Side-chain swaps in a nanobody against a YCII-related domain-containing protein

The target was a YCII-related domain-containing protein from Pseudomonadota: MKYYLCKYIPPRADFLPTMSSDERTWMQQHGAYMDDLLEKGVIVAHGPVMDPAGGYGVSLYQIADDGDIAAYTSQDPIVKNGAGHYEHYPMLQLHSRG

The starting nanobody, numbered sequentially rather than by an antibody scheme, was: EVQLVESGGGLVQPGGSLRLSCAASGVTFGAILMGWFRQAPGKGREFVATHPGIGDDGRTNYADSVKGRFTISRDNAGNSVYLQMNSLRAEDTAVYYCLFMGLRIGRSWEFNFYWGQGTQVTVSS

Backbone model:
């Protein structure tokens, strides 16, 4: 297994309070995608992080040693619709309950 | 259920000051973000300032156009947010809206946005 900290970076600093109706729909789809990956055990945690300079998303991945992290993050509906991008950070270890 | 009431708008000369207030009712939990937006005629709503919610040690944030002139604050209970506007300019003329943002319980990545009705600020000589 290999592990990643992934950050979803919104397209602008004031994204959350200024989302269009389309962007709100994509955010809901992002949430559903994260919940699906959590259910499948691909990620062990996810959530929005409040930062007054611009919020971001965090998700903690555990994938097969031959897996491609970008294959998962590129399928996120919010990225597919052009609303932001991901940063991937390899983790040396991931400890989680259960 | 959640109601936001802005006050403190008015007519002021360039270089003057105003203090806007926004009081929330029906809110039984602190907002995760509070803020001010403004809308000039024929333009979209523009970000002005944000303040983190109760128990959050995050920081305030300002649009570049208002930095050093405007100060956002809130009460300790997180039911009111304030905007002190100094050194006002004609381009600050707008309807100012307060925003409270919360999370939708039980729903991943869904947020509730509560907007006030707006208060007019007019800067004219």

Binding was never measured, and all structures and outcomes are computed predictions.

The first candidate, L33T+E110G, was expected to weaken binding greatly. Binder L33 in CDR1 had rested on target M50, and binder E110 in CDR3 on target Q28. The variant could not be placed reliably, so the cost of shortening each side chain remained unclear.

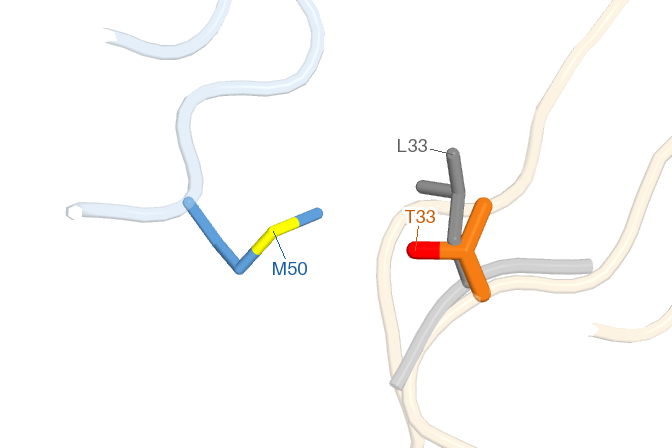
L33T near target M50, overlaid on the earlier pose, with the old side chain gray, the new one orange and the target blue. Throughout, dashed lines are the polar contacts of just the one model drawn; the text counts only contacts that most of the models share.

Following R59K+F113W, the nanobody was predicted to bind far less tightly than the start. Binder R59 in CDR2 had met target P52, while F113 in CDR3 had contacted target L16, P17, M19 and R24. No dependable pose emerged; tryptophan may have been too bulky there.

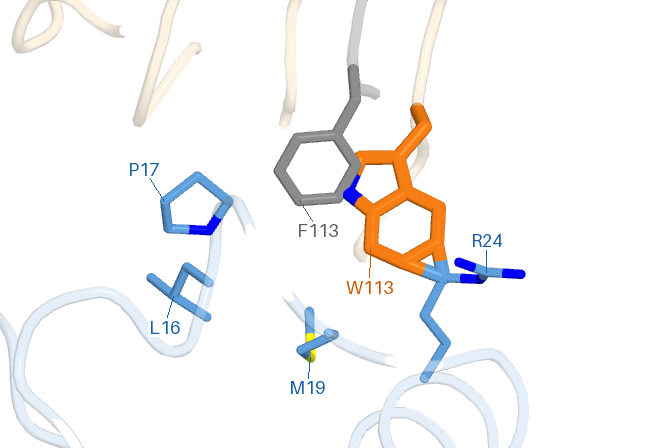
F113W beside target L16, P17, M19 and R24.

When W109Y+F113M was made, predicted binding fell sharply. W109 in CDR3 had lain against target M27, H30, G31, G47, P48 and G57 and hydrogen-bonded to target H46. Tyrosine's smaller ring may not have filled this site, although the pose was uncertain and binder position 113 had also lost its ring.

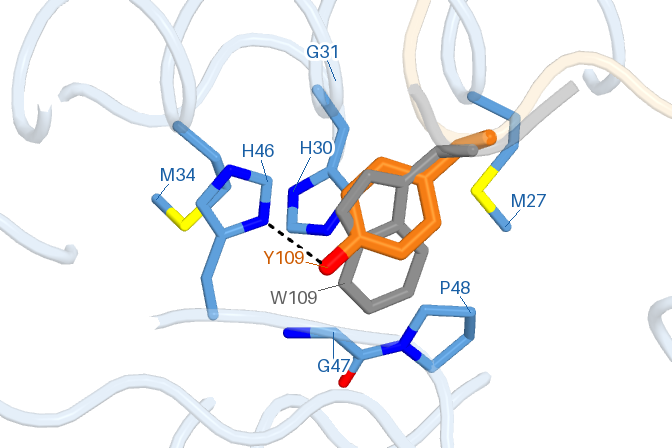
W109Y among target M27, H30, G31, H46 and P48.

G58S+S108A+W109Y was expected to impair binding severely. Binder G58 had no stable partner, but S108 in CDR3 had hydrogen-bonded to target D35. That hydroxyl was removed along with the neighbouring tryptophan, and the complex was again unresolved.

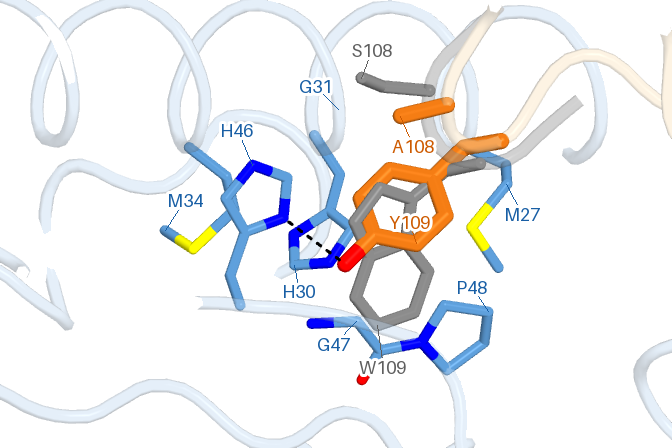
W109Y+S108A near target H30, G31, M34 and H46.

Following I105P+F113H, the nanobody was predicted to bind more tightly, and this candidate became the running best. Binder position 105 made no steady contact before or after. H113 kept target P17, gave up M19 and R24, and hydrogen-bonded to the target backbone at L16. A compact polar ring may suit that backbone, though proline could also have helped by stiffening CDR3.

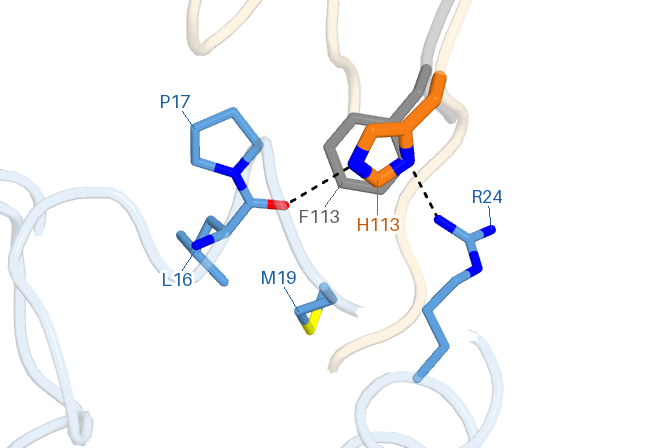
F113H beside target L16, P17, M19 and R24.

With T50Y+M101I, predicted binding stayed about level, and neither swap was kept. Binder Y50 only grazed target A13, P17 and P52. Binder I101 added target P17 to methionine's contact with L16, but binder H113 lost P17, perhaps offsetting the gain.

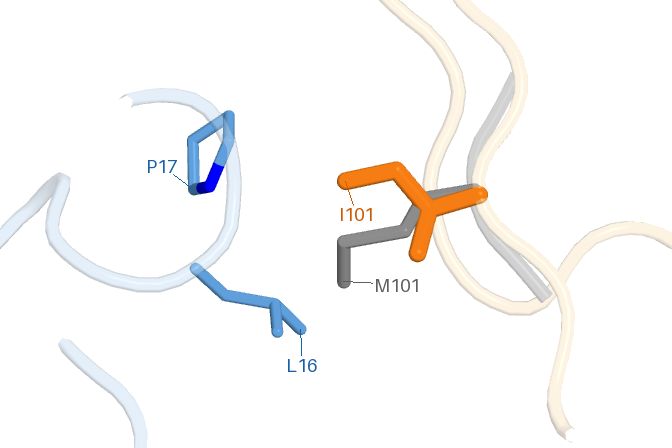
M101I beside target L16 and P17.

L99M+F111E was expected to weaken binding greatly. In CDR3, L99 had touched target P17, and F111 had covered target L16, M27 and P48. No reliable pose remained, plausibly because burying a carboxylate against these nonpolar residues is costly.

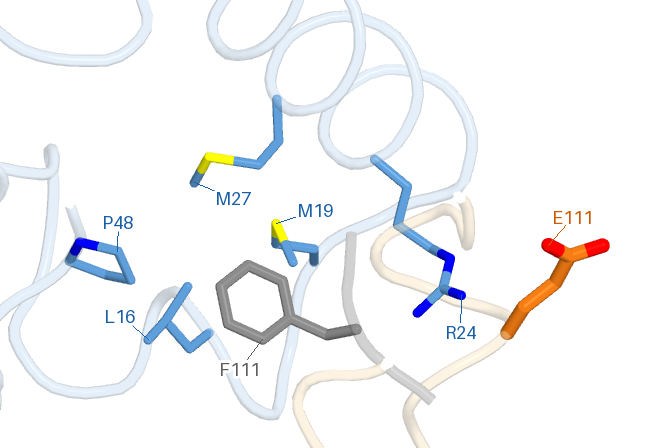
F111E overlaid on the earlier pose, near target L16, M27 and P48.

Following E110L+F111V, modelled binding was far looser than in the running best. The replaced residues had contacted target Q28 and the nonpolar patch around L16, respectively. Their new contacts could not be established, but valine was probably too short to span that patch.

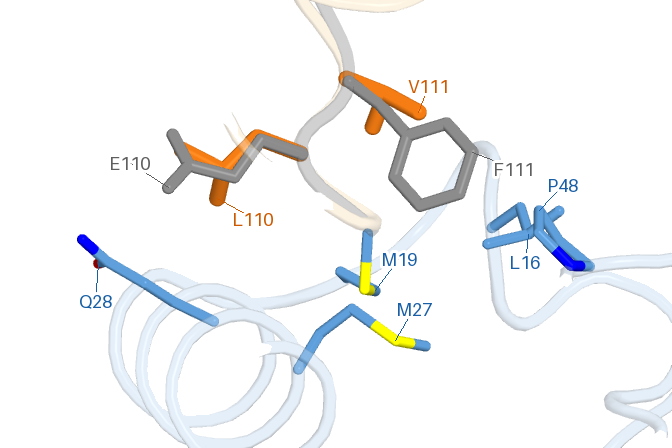
F111V+E110L near target L16, M27, Q28 and P48.

When R59S+F111Y was introduced, predicted binding hardly moved, and the running best stood. Binder S59 retained only a marginal contact with target P52. Binder Y111 kept target L16 and M27 and exchanged P48 for M19, suggesting that another six-membered aromatic ring could serve here.

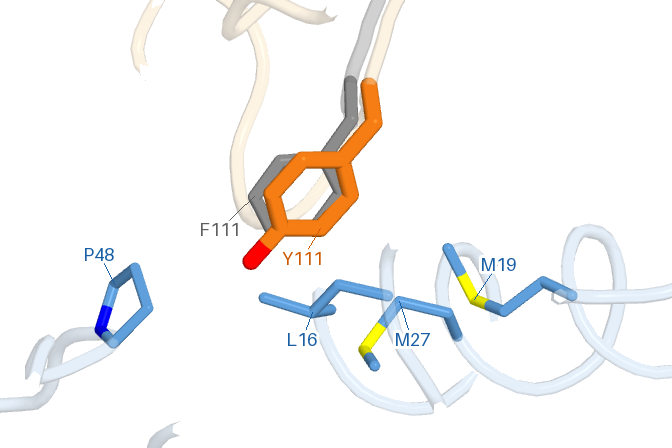
F111Y among target L16, M19, M27 and P48.

P52Y+E110K was expected to leave binding much as it was, and was not retained. Tyrosine at binder position 52 reached target M50, where proline had made no steady contact, while binder K110 only brushed target Q28. The tolerated charge reversal suggested that position 110 did not require an acid.

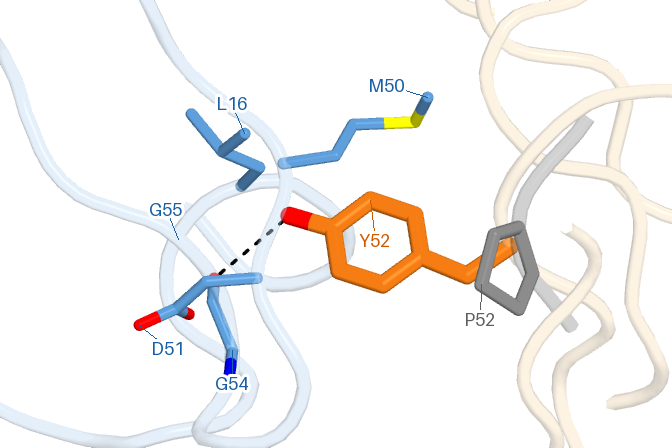
Binder P52Y near target L16, M50 and D51.

Following L33Q+L99I, the nanobody was predicted to bind far less tightly. In the running best, both leucines lay against target P17. Added polarity or altered branching may have spoiled the fit around that ring, but the variant's placement was too uncertain to tell.

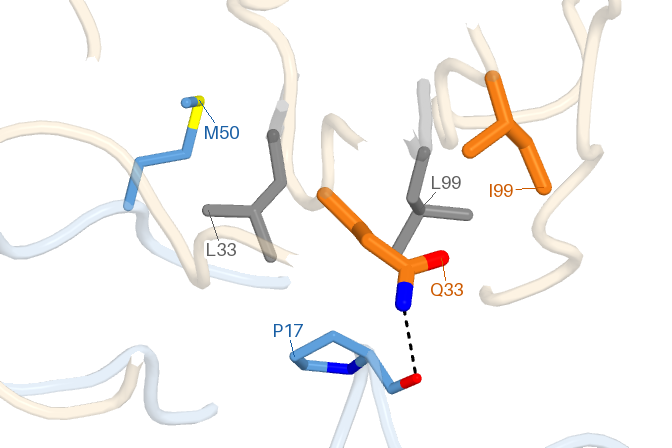
L33Q+L99I near target P17 and M50.

With S108A+F111L, computed binding dropped steeply, and no trustworthy pose was found. Binder S108 had touched target G31 and hydrogen-bonded to D35, a bond alanine cannot make. Leucine kept binder position 111 hydrophobic but lacked the flat ring that had covered target L16, M27 and P48.

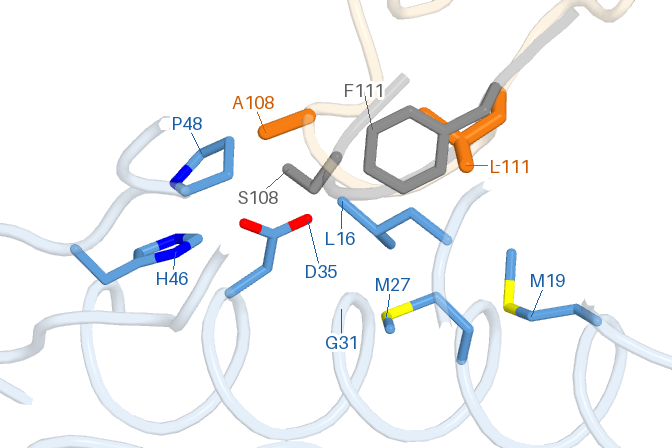
F111L+S108A near target L16, M27, G31, D35 and P48.

P52E+D57V was expected to improve binding, and both swaps were carried forward. Binder E52 and the unchanged I54 now lay against target M50, whereas V57, like the aspartate before it, had no steady partner. Binder E110 lost target Q28, and binder H113 lost target P17. A closer fit of CDR2 around M50 may have outweighed these losses, though neither swap was tested alone.

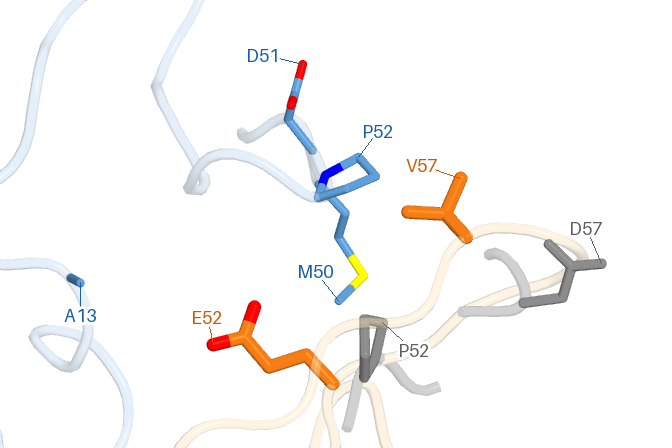
Binder P52E+D57V near target A13, M50, D51 and P52.

When I32R+L33F+R59P was made, predicted binding fell far below the running best. Binder R32 lost isoleucine's faint contact with target M50, F33 met target L16 instead of P17, and P59 touched target D51 and P52. Despite gains elsewhere, binder E52 left target M50 and binder F111 left target P48, suggesting a wider disturbance of the fit.

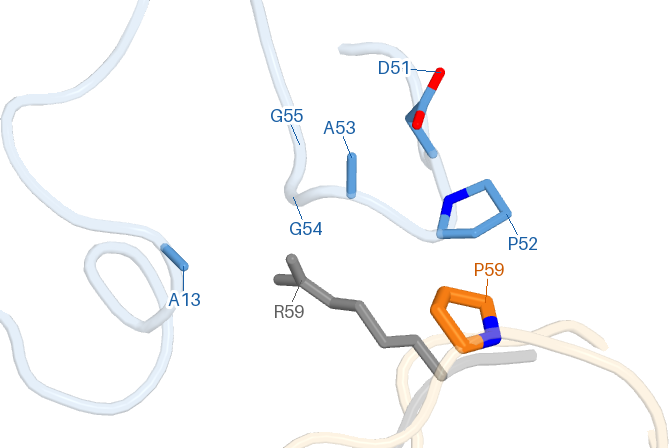
R59P near target D51, P52 and A53.

W109I+F111H was expected to weaken binding severely. The two large CDR3 rings had together covered the target from L16 and M19 to H46 and P48. Their replacements offered less nonpolar surface, and isoleucine could not supply tryptophan's hydrogen bond, which may explain why no settled pose appeared.

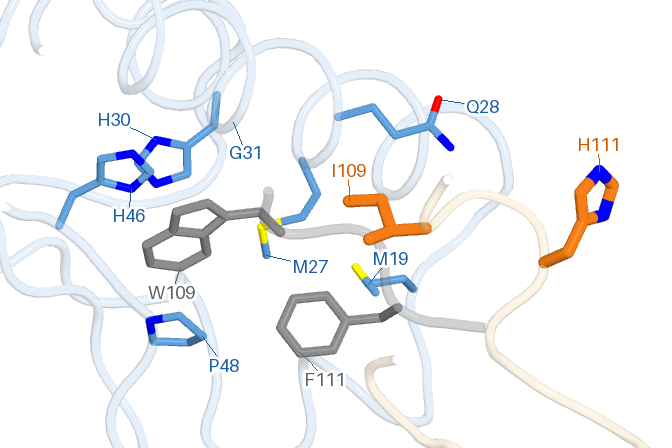
W109I+F111H overlaid on the earlier pose, near target M27, H30, H46 and P48.

Following L33R+G53S, the nanobody was predicted to bind much less tightly. Binder R33 merely skimmed target L16, P17 and M50, and S53 lost glycine's light contact with M50. Binder H113 also lost its backbone hydrogen bond. A long, charged side chain probably suited this nonpolar surface poorly.

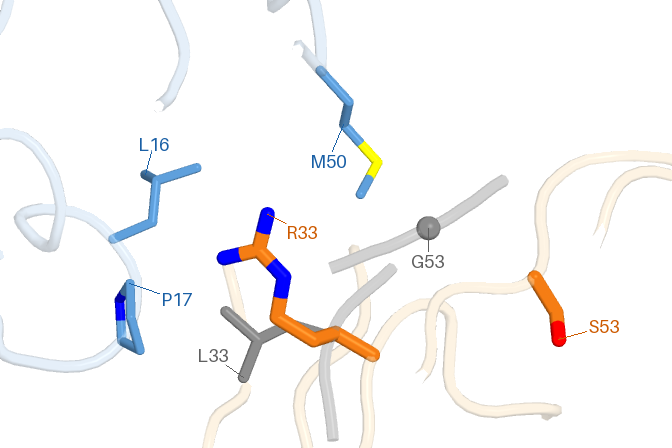
L33R+G53S near target L16, P17 and M50.

With M101I+S108A+E110D, predicted binding rose, and all three swaps entered the running best. Binder I101 contacted target P17 as well as L16, A108 stayed on target G31 without the D35 bond, and D110 grazed target Q28. Binder I32 gained target M50, while binder F37 and F111 lost target T18 and M19, respectively. No single swap could be credited. The serine's bond nevertheless appeared dispensable, pointing to W109Y and F111L as the likelier liabilities in earlier S108A candidates.

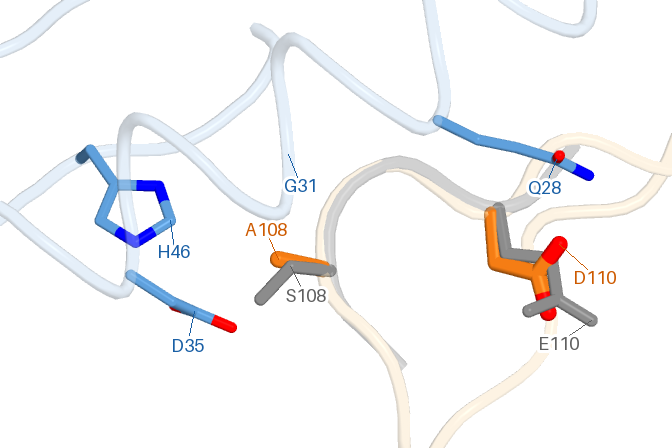
S108A+E110D near target Q28, G31, D35 and H46.

I32V+L33F+F111L was expected to reduce binding greatly. Binder V32 scarcely reached target M50, and L111 kept only a trace of contact with target L16. Binder F33 stayed on target P17, but binder T50 and I101 lost it, possibly through crowding. A new hydrogen bond from binder D110 to target Q28 apparently did not compensate.

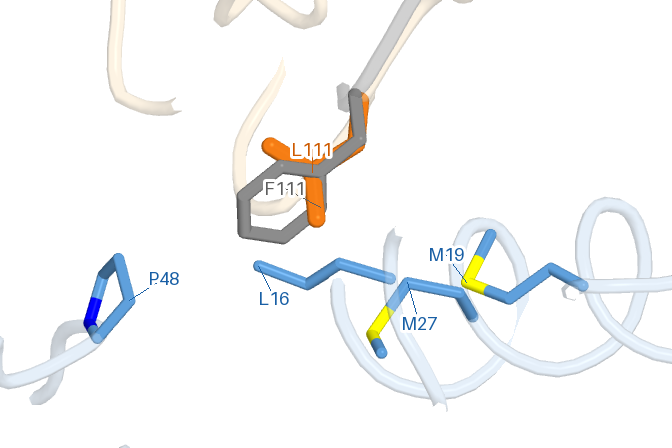
F111L among target L16, M19, M27 and P48.

Following G53S+I54V, the nanobody was predicted to bind about as tightly as the running best, which was retained. Both positions kept their previous contact with target M50, while binder I32 shifted from M50 to target L16. The tolerance of G53S here suggested that L33R had driven the earlier loss.

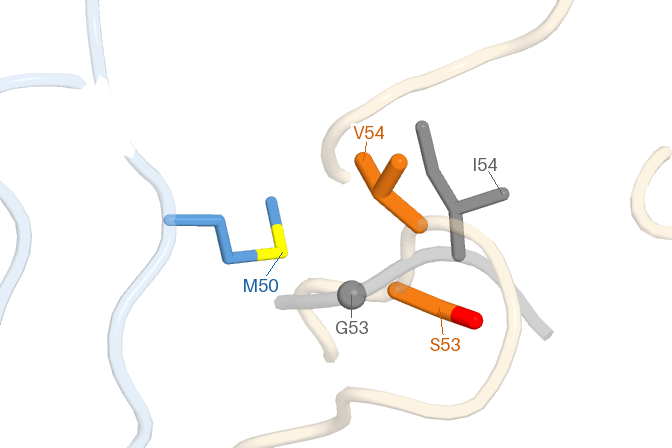
I54V+G53S beside target M50.

The best design overall carried P52E+D57V+M101I+I105P+S108A+E110D+F113H. It had a confidently modelled interface and was predicted to bind far better than the start. Its sequence was: EVQLVESGGGLVQPGGSLRLSCAASGVTFGAILMGWFRQAPGKGREFVATHEGIGDVGRTNYADSVKGRFTISRDNAGNSVYLQMNSLRAEDTAVYYCLFIGLRPGRAWDFNHYWGQGTQVTVSS

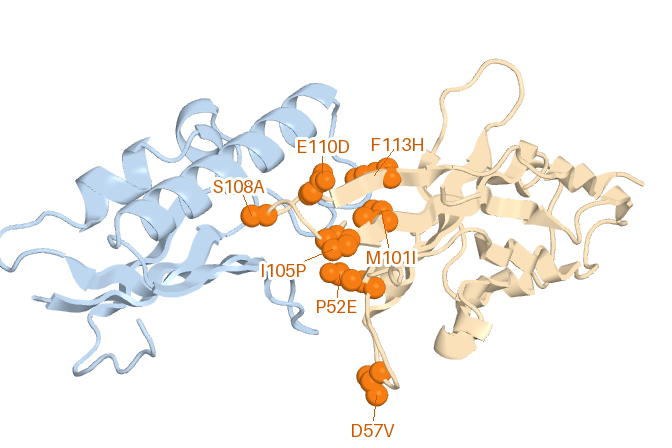
The final complex, with the target pale blue, the binder pale orange and side chains that differ from the start as orange spheres.

The predictions favored a binder anchored by two large aromatic residues in CDR3. W109 lay between the target's helical M27, H30 and G31 and its strand residues G47, P48 and G57, hydrogen-bonding to H46. Phenylalanine at binder position 111, with tyrosine tolerated, covered target L16 and M27. Around target P17, the preferred binder residues were the aliphatic L33, L99 and I101, with H113 bonding to the adjacent backbone. Binder I32 and I54 supplied nonpolar contacts to target M50, and a small residue at position 108 fitted against target G31. Binder position 110 accepted either charge.

The predictions disfavored smaller residues at binder position 109, aliphatic residues, glutamate or histidine at 111, and every replacement tried for L33 or L99. Because swaps were always made in combination, these preferences remain inferences from recurring patterns.